Side-chain swaps in a minibinder against ribosomal protein bS6

The binder covers a surface made mostly of β-strands on small ribosomal subunit protein bS6 from Dehalococcoides mccartyi. Aliphatic and aromatic side chains share this surface with several charged ones, and the site extends onto a neighboring loop. The binder is a helical protein of 78 residues. All structures and binding outcomes here are computed, not measured.

Target sequence: MAASELLKSRVENLRDYELVVILTTDTPKEKVEAILEGISKTIAEKEGSFTEVNHWGKRKLAYLIGRYVEGYYVFIKMKAKPSSIRKISTDLRISEQVIRHMAINMDEE

Starting binder sequence: SFDRPRRKLAKLSPEEQAAVYAGLEAVKKLRAQGETPAAAFVLGVEYIYDKYGGDKVTVVWDTVSWDWNEFLRFYASQ

A model of the two together, with the target as the first chain:
């Protein structure tokens, strides 16, 4: 009881984030959707949700990464807890389909 | 205190520092034009590629990508 109540006193607040994910262009559409769904489920575990998803599509990379000269860009606005963003970042960092990603806390602007 | 931006910038050559500042200025302008923070950063990095070449893009991205809000505040304080 006491430990669970102390944990509740450390409740994180939802914050506004924007996440950009740059995927390899050989990633099938179904896999792109699965990656987005995975992110959505991760934030939903802690009351988060997407507020906007904007697919920019294929763009030339400003720099070469491996064999890729293009990437598939997706911008996601969301409400999420900082701990969810950390989990997402960890998962994306090890994903073979993710060239780069970046999360920006929009509340600090 | 802006210790982190100062430490990261101190590791860079003058030309690399110029590229970072040019990128931050580009991001500032793009944000003023209505781009979202992430979109402005992505477009700003593309500007750095055009002006300074790909080696500088890597420097800018690796320097600021996780701390770019702090770097923008630091830039504004200058």
């Amino acid at each position: 009881m006491a430990a669970s109540e102390l944990l509740k006193s450390r409740v994180e607040n939802l914050r506004d984030y924007e996440l950009v994910v740059i995927l390899t262009t050989d990633t099938p559409k179904e896999k792109v959707e699965a990656i987005l769904e995975g992110i959505s489920k991760t934030i939903a575990e802690k009351e988060g949700s997407f507020t906007e998803v904007n697919h920019w599509g294929k763009r030339k990379l400003a720099y070469l990464i491996g064999r890729y000269v293009e990437g598939y860009y997706v911008f996601i606005k969301m409400k999420a807890k900082p701990s969810s963003i950390r989990k997402i970042s960890t998962d994306l960092r090890i994903s073979e389909q993710v060239i780069r990603h970046m999360a920006i806390n929009m509340d600090e602007e | 205190s802006f210790d982190r931006p100062r430490r990261k910038l101190a590791k860079l050559s003058p030309e690399e520092q110029a590229a970072v500042y040019a990128g931050l200025e580009a991001v500032k302008k793009l944000r003023a034009q209505g781009e979202t923070p992430a979109a402005a950063f992505v477009l700003g990095v593309e500007y750095i590629y055009d002006k300074y070449g790909g080696d500088k893009v890597t420097v800018v991205w690796d320097t600021v990508s996780w701390d770019w809000n702090e770097f923008l505040r630091f830039y504004a304080s200058q």

Each variant is built on and compared with the baseline, the best design so far, initially the starting sequence. Swaps always refer to binder positions.

The first variant combines R31L, P37V, L72F and R73N. Arg31 forms a salt bridge with target Glu109, Pro37 rests against target Ile104 and Met106, Arg73 grazes target Glu108, and Leu72 has no lasting contact. The predicted result is a large loss of binding relative to the baseline. The variant cannot be placed reliably on the target. Losing the salt bridge may contribute, but the swaps cannot be judged separately.

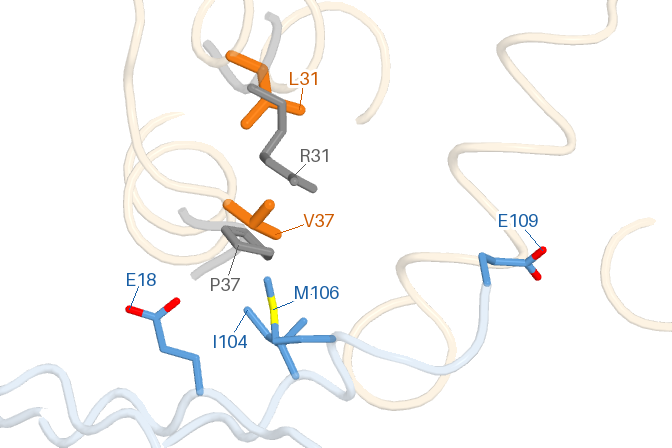
P37V and R31L near target Ile104, Met106 and Glu109, with old side chains gray, new ones orange and target residues blue. Only one of the repeated predictions is pictured each time, with dashes for its possible hydrogen bonds; some don't hold up in repeat predictions, and the text doesn't count them.

T36D and W61K replace Thr36, which hydrogen-bonds to target Glu18, and Trp61, which lies against target Arg100. For predicted binding, the pair is very harmful. No dependable pose emerges, possibly because each swap puts a charge beside a like charge.

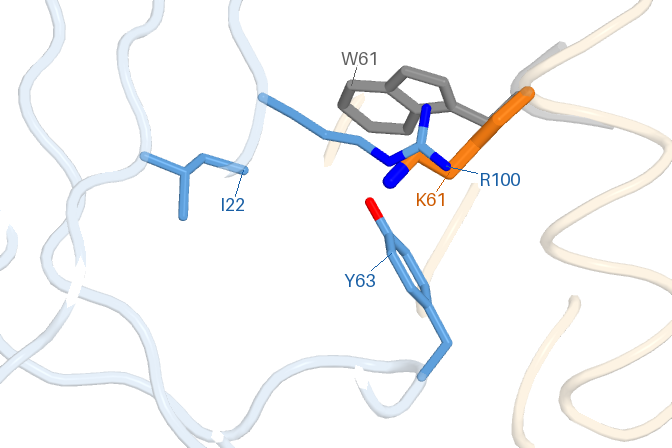
W61K, laid onto the earlier design's pose, with target Ile22, Tyr63 and Arg100.

Next come V45I, E46R, W66Y and N69K. Glu46 pairs with target Arg59 and Asn69 hydrogen-bonds to the backbone of target Asn105, while Val45 and Trp66 only brush the target. This set greatly weakens the modelled interaction. Its contacts are uncertain, though repulsion between Arg46 and target Arg59 is plausible.

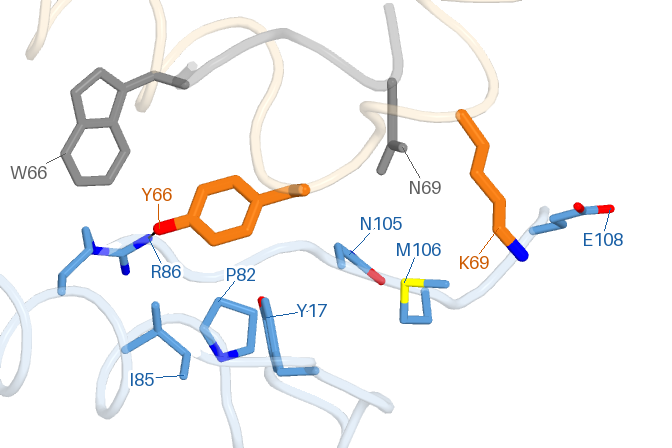
N69K and W66Y with target Tyr17, Arg86, Asn105 and Glu108.

A38L, A39T, F41W and Y49F all fall in the binder's third helix. Ala38 sits against target Glu18, Val20 and Phe75, with a backbone hydrogen bond to the glutamate. Ala39, Phe41 and Tyr49 meet target Trp56, Met102 and Ala62, respectively. The variant is predicted to bind less tightly than the baseline. Its placement is unresolved, but three enlarged side chains may crowd the strands.

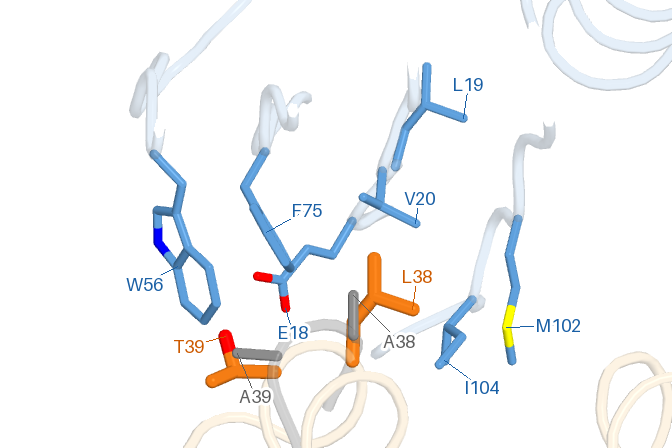
A38L and A39T with target Glu18, Val20, Trp56 and Phe75.

T58E changes Thr58, a fourth-helix residue without a steady partner. It is likely neutral for binding, as modelled. Glu58 contacts and hydrogen-bonds to target Tyr63 and forms a salt bridge with target Arg100, while binder Glu46 and Ser65 settle against target Ala62 and Met102. The cost of taking a carboxylate out of water may offset these additions. The swap is not kept.

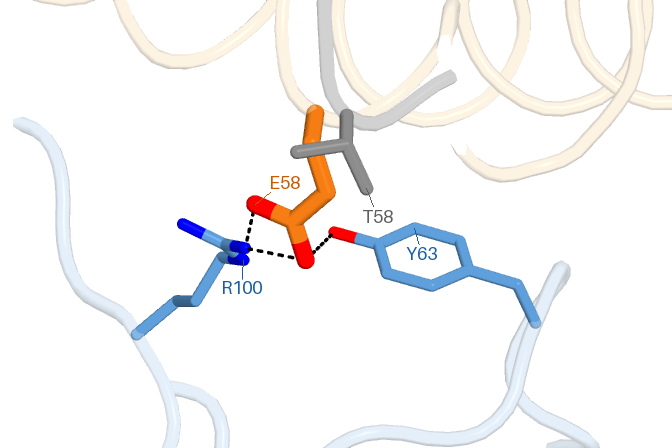
T58E with target Tyr63 and Arg100.

R73A shortens Arg73, which skims target Glu108 from the fifth helix. With this swap, computed binding appears diminished, and the pose becomes uncertain. So faint a contact explains little, although the positive charge may attract the target's acidic end from a distance.

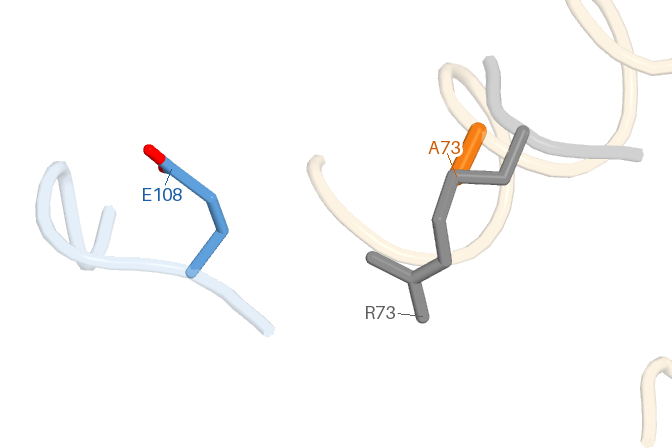
R73A with target Glu108.

Another variant carries V42D, Y49L, W66L and N69T. Val42 nestles among target Val20, Tyr73 and Phe75. Tyr49 meets target Ala62, Asn69 bonds to target Asn105, and loop residue Trp66 is peripheral. The result is a large predicted loss against the baseline, with no reliable pose. Burying aspartate in a hydrophobic patch is a likely cause, though untested alone.

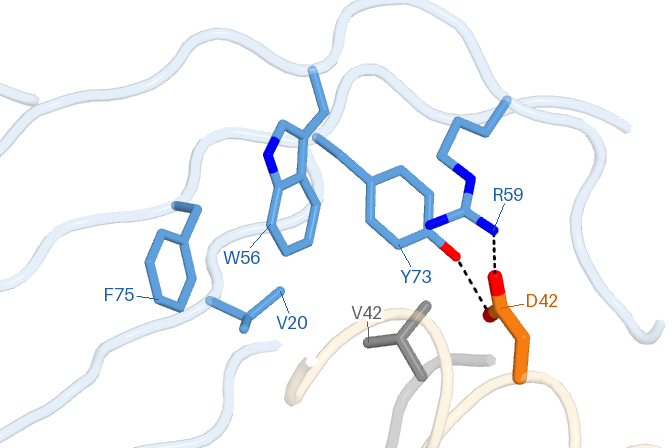
V42D with target Val20, Tyr73 and Phe75.

F41D replaces the ring of Phe41, which lies on target Met102. For computed binding, it is very harmful. No convincing complex forms, presumably because a short, charged side chain cannot supply the nonpolar contact that suits methionine.

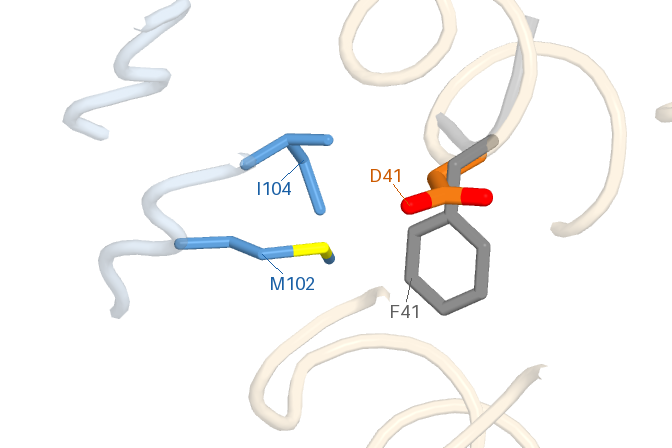
F41D with target Met102 and Ile104.

A38N, S65V, W66T and N69I alter Ala38, against the target's strands, Ser65, just touching target Met102, the peripheral Trp66, and Asn69, bonded to target Asn105. Together they weaken the predicted interaction. The geometry is uncertain, but asparagine may crowd position 38, and an isoleucine side chain cannot hydrogen-bond.

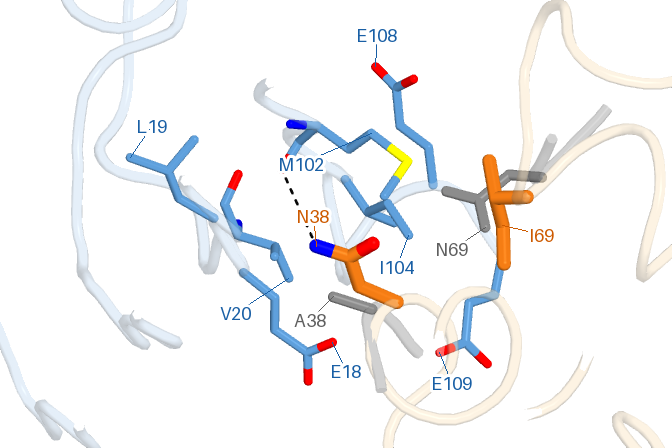
A38N and N69I with target Glu18, Val20, Ile104 and Glu108.

W68F and L72M sit in the fifth helix, where Trp68 covers target Met102 and Ile104 and Leu72 has no regular partner. This variant is predicted to bind far more tightly than the baseline. Phe68 keeps both partners, and Met72 finds none. Binder Glu46 and Ser65 gain contact with target Ala62 and Met102, and Arg73 hydrogen-bonds to the backbone of target Glu108. The smaller ring may let the helix seat better, though neither swap is isolated. Both enter the baseline.

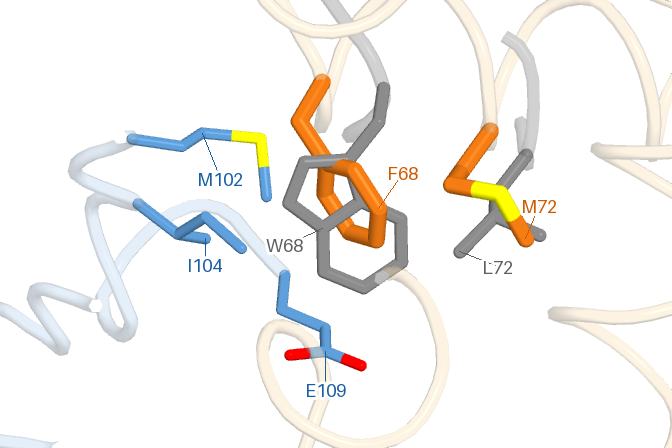
W68F and L72M with target Met102, Ile104 and Glu109.

T58E is applied to this baseline, in which Thr58 hydrogen-bonds to target Arg100. The swap is expected to be neutral for binding. Glu58 makes a salt bridge with the same arginine, apparently an even trade, and is set aside.

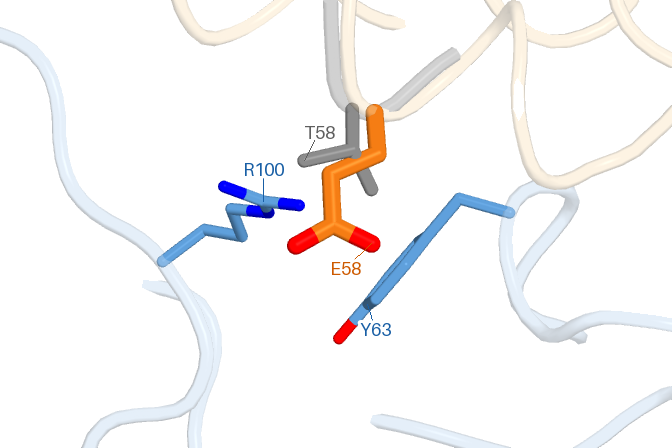
T58E beside target Tyr63 and Arg100.

E46K reverses the charge of Glu46, which pairs with target Arg59 and touches target Ala62. In its presence, modelled binding appears diminished. Lys46 turns to target Leu61 and hydrogen-bonds to target Tyr68, which seems not to repay the lost salt bridge.

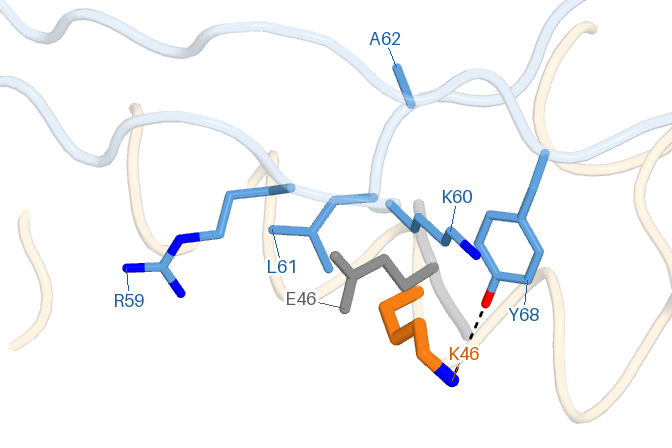
E46K with target Arg59, Leu61, Ala62 and Tyr68.

V57A trims Val57, which leans on target Tyr63 from the fourth helix. The computed result is a gain in binding over the baseline. Ala57 only grazes target Ala62 and Tyr63, while Thr58 gains a hydrogen bond to the backbone of target Leu64. Binder Val42 and Phe68 lose contact with target Val20 and Met102, respectively. Less bulk may let the helix approach the target loop more comfortably. V57A joins the baseline.

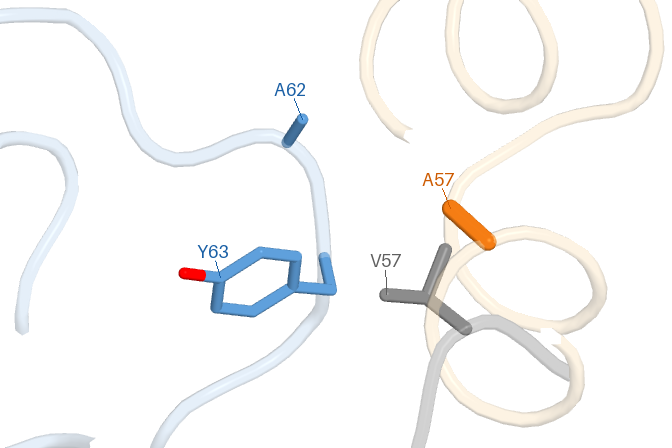
V57A with target Ala62 and Tyr63.

V45I and S65R change Val45, at the fringe of target Ala62 and Tyr63, and Ser65, against target Met102. For predicted binding, the pair is harmful. Ile45 engages both loop residues, Arg65 hydrogen-bonds to the backbone of target His101, and Phe68 regains target Met102. However, Thr58 loses its bond to target Leu64 and Trp61 leaves target Ile22, suggesting that the added bulk displaces the fourth helix.

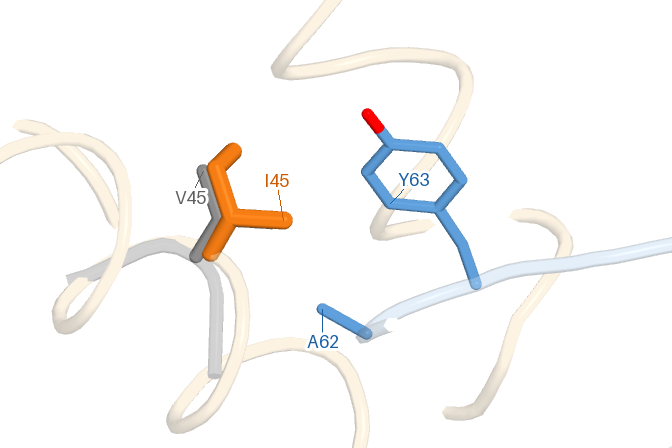
V45I with target Ala62 and Tyr63.

A38I and W61Y replace Ala38, on target Glu18, Val20 and Phe75, and Trp61, on target Ile22, Tyr63 and Arg100. They greatly weaken the modelled interaction. Ile38 also reaches target Leu19, Met102 and Ile104 but loses the backbone hydrogen bond, and Tyr61 merely skims target His101 and Met102. Binder Pro37 and Ser65 lose contacts too. Isoleucine may prop the interface open, although losing tryptophan could matter as much.

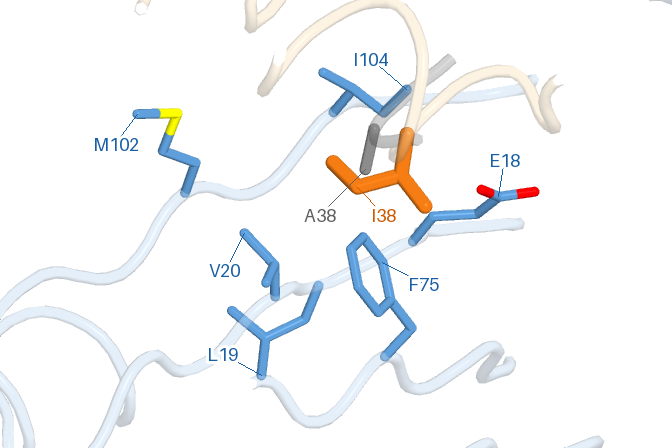
A38I with target Glu18, Leu19, Val20 and Phe75.

T58E now replaces a Thr58 bonded to the backbone of target Leu64. The variant is predicted to bind about as tightly as the baseline. Glu58 exchanges that bond for contact with target Tyr63, perhaps of similar worth, and the baseline stands.

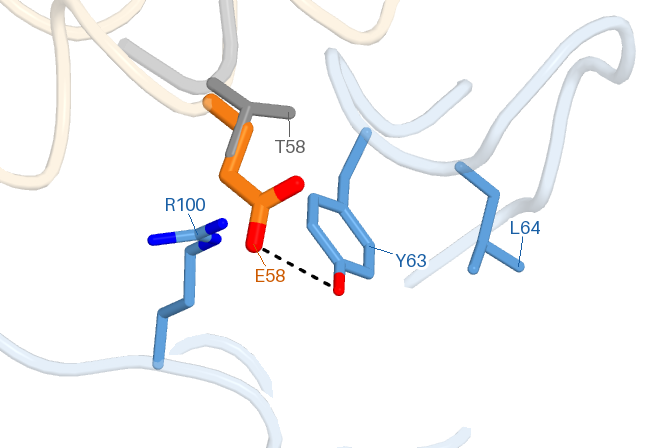
T58E with target Tyr63, Leu64 and Arg100.

P5V, Y49A, T58E and W66K come together. Tyr49 lies against target Ala62 and Tyr63, Thr58 bonds to target Leu64, and Pro5 and Trp66 lack steady partners. As modelled, the set is likely beneficial for binding. Ala49 retains target Ala62, Glu58 meets target Tyr63 and pairs with target Arg100, and Val5 and Lys66 make no lasting contact. Elsewhere, Pro37 gains target Glu109, Val42 regains target Val20, Glu46 leaves target Ala62, and Trp61 trades target Ile22 and Tyr63 for Met102. Since T58E alone appears neutral, the gain probably needs another of the swaps, perhaps the reduced bulk at position 49. All four are kept.

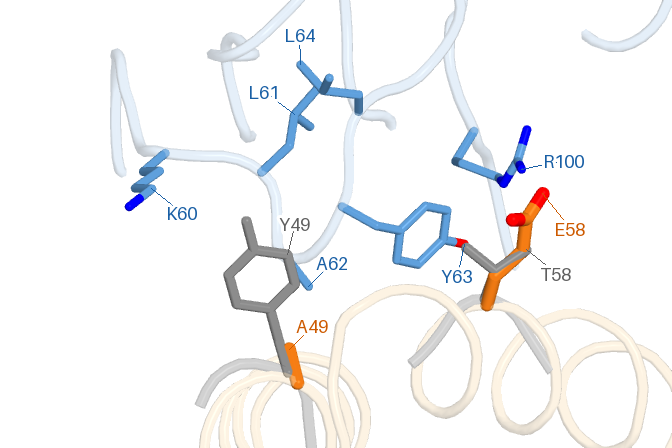
Y49A and T58E with target Ala62, Tyr63, Leu64 and Arg100.

This last variant is the best overall and is predicted to bind far better than the start. It carries P5V, Y49A, V57A, T58E, W66K, W68F and L72M.

Final binder sequence: SFDRVRRKLAKLSPEEQAAVYAGLEAVKKLRAQGETPAAAFVLGVEYIADKYGGDKAEVVWDTVSKDFNEFMRFYASQ

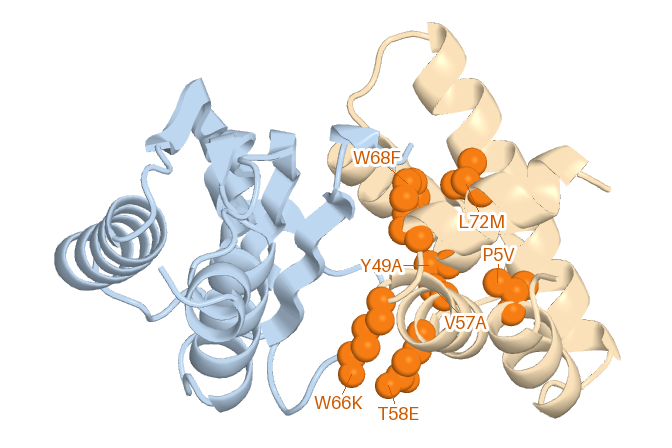
The final complex, with the target pale blue, the binder pale orange and side chains that differ from the start as orange spheres.

The predictions favor a close, nonpolar fit over the target's strands. On the binder, that means small Ala38 and hydrophobic Val42 over target Val20 and Phe75, aromatic Phe41 and Phe68 at target Met102, and Trp61 against target Arg100. Around this core they favor acidic Glu46 opposite target Arg59, basic Arg73 near target Glu108, and small Ala57 beside the target loop. The best design also keeps the polar links made by binder Arg31, Thr36 and Asn69. Single swaps support the choices at positions 41, 46, 57 and 73, whereas the others rest on combined changes, and position 58 accepts threonine or glutamate. The predictions disfavor charge in the nonpolar core, like charges facing each other, and extra bulk at close-fitting positions, even when that bulk adds contacts.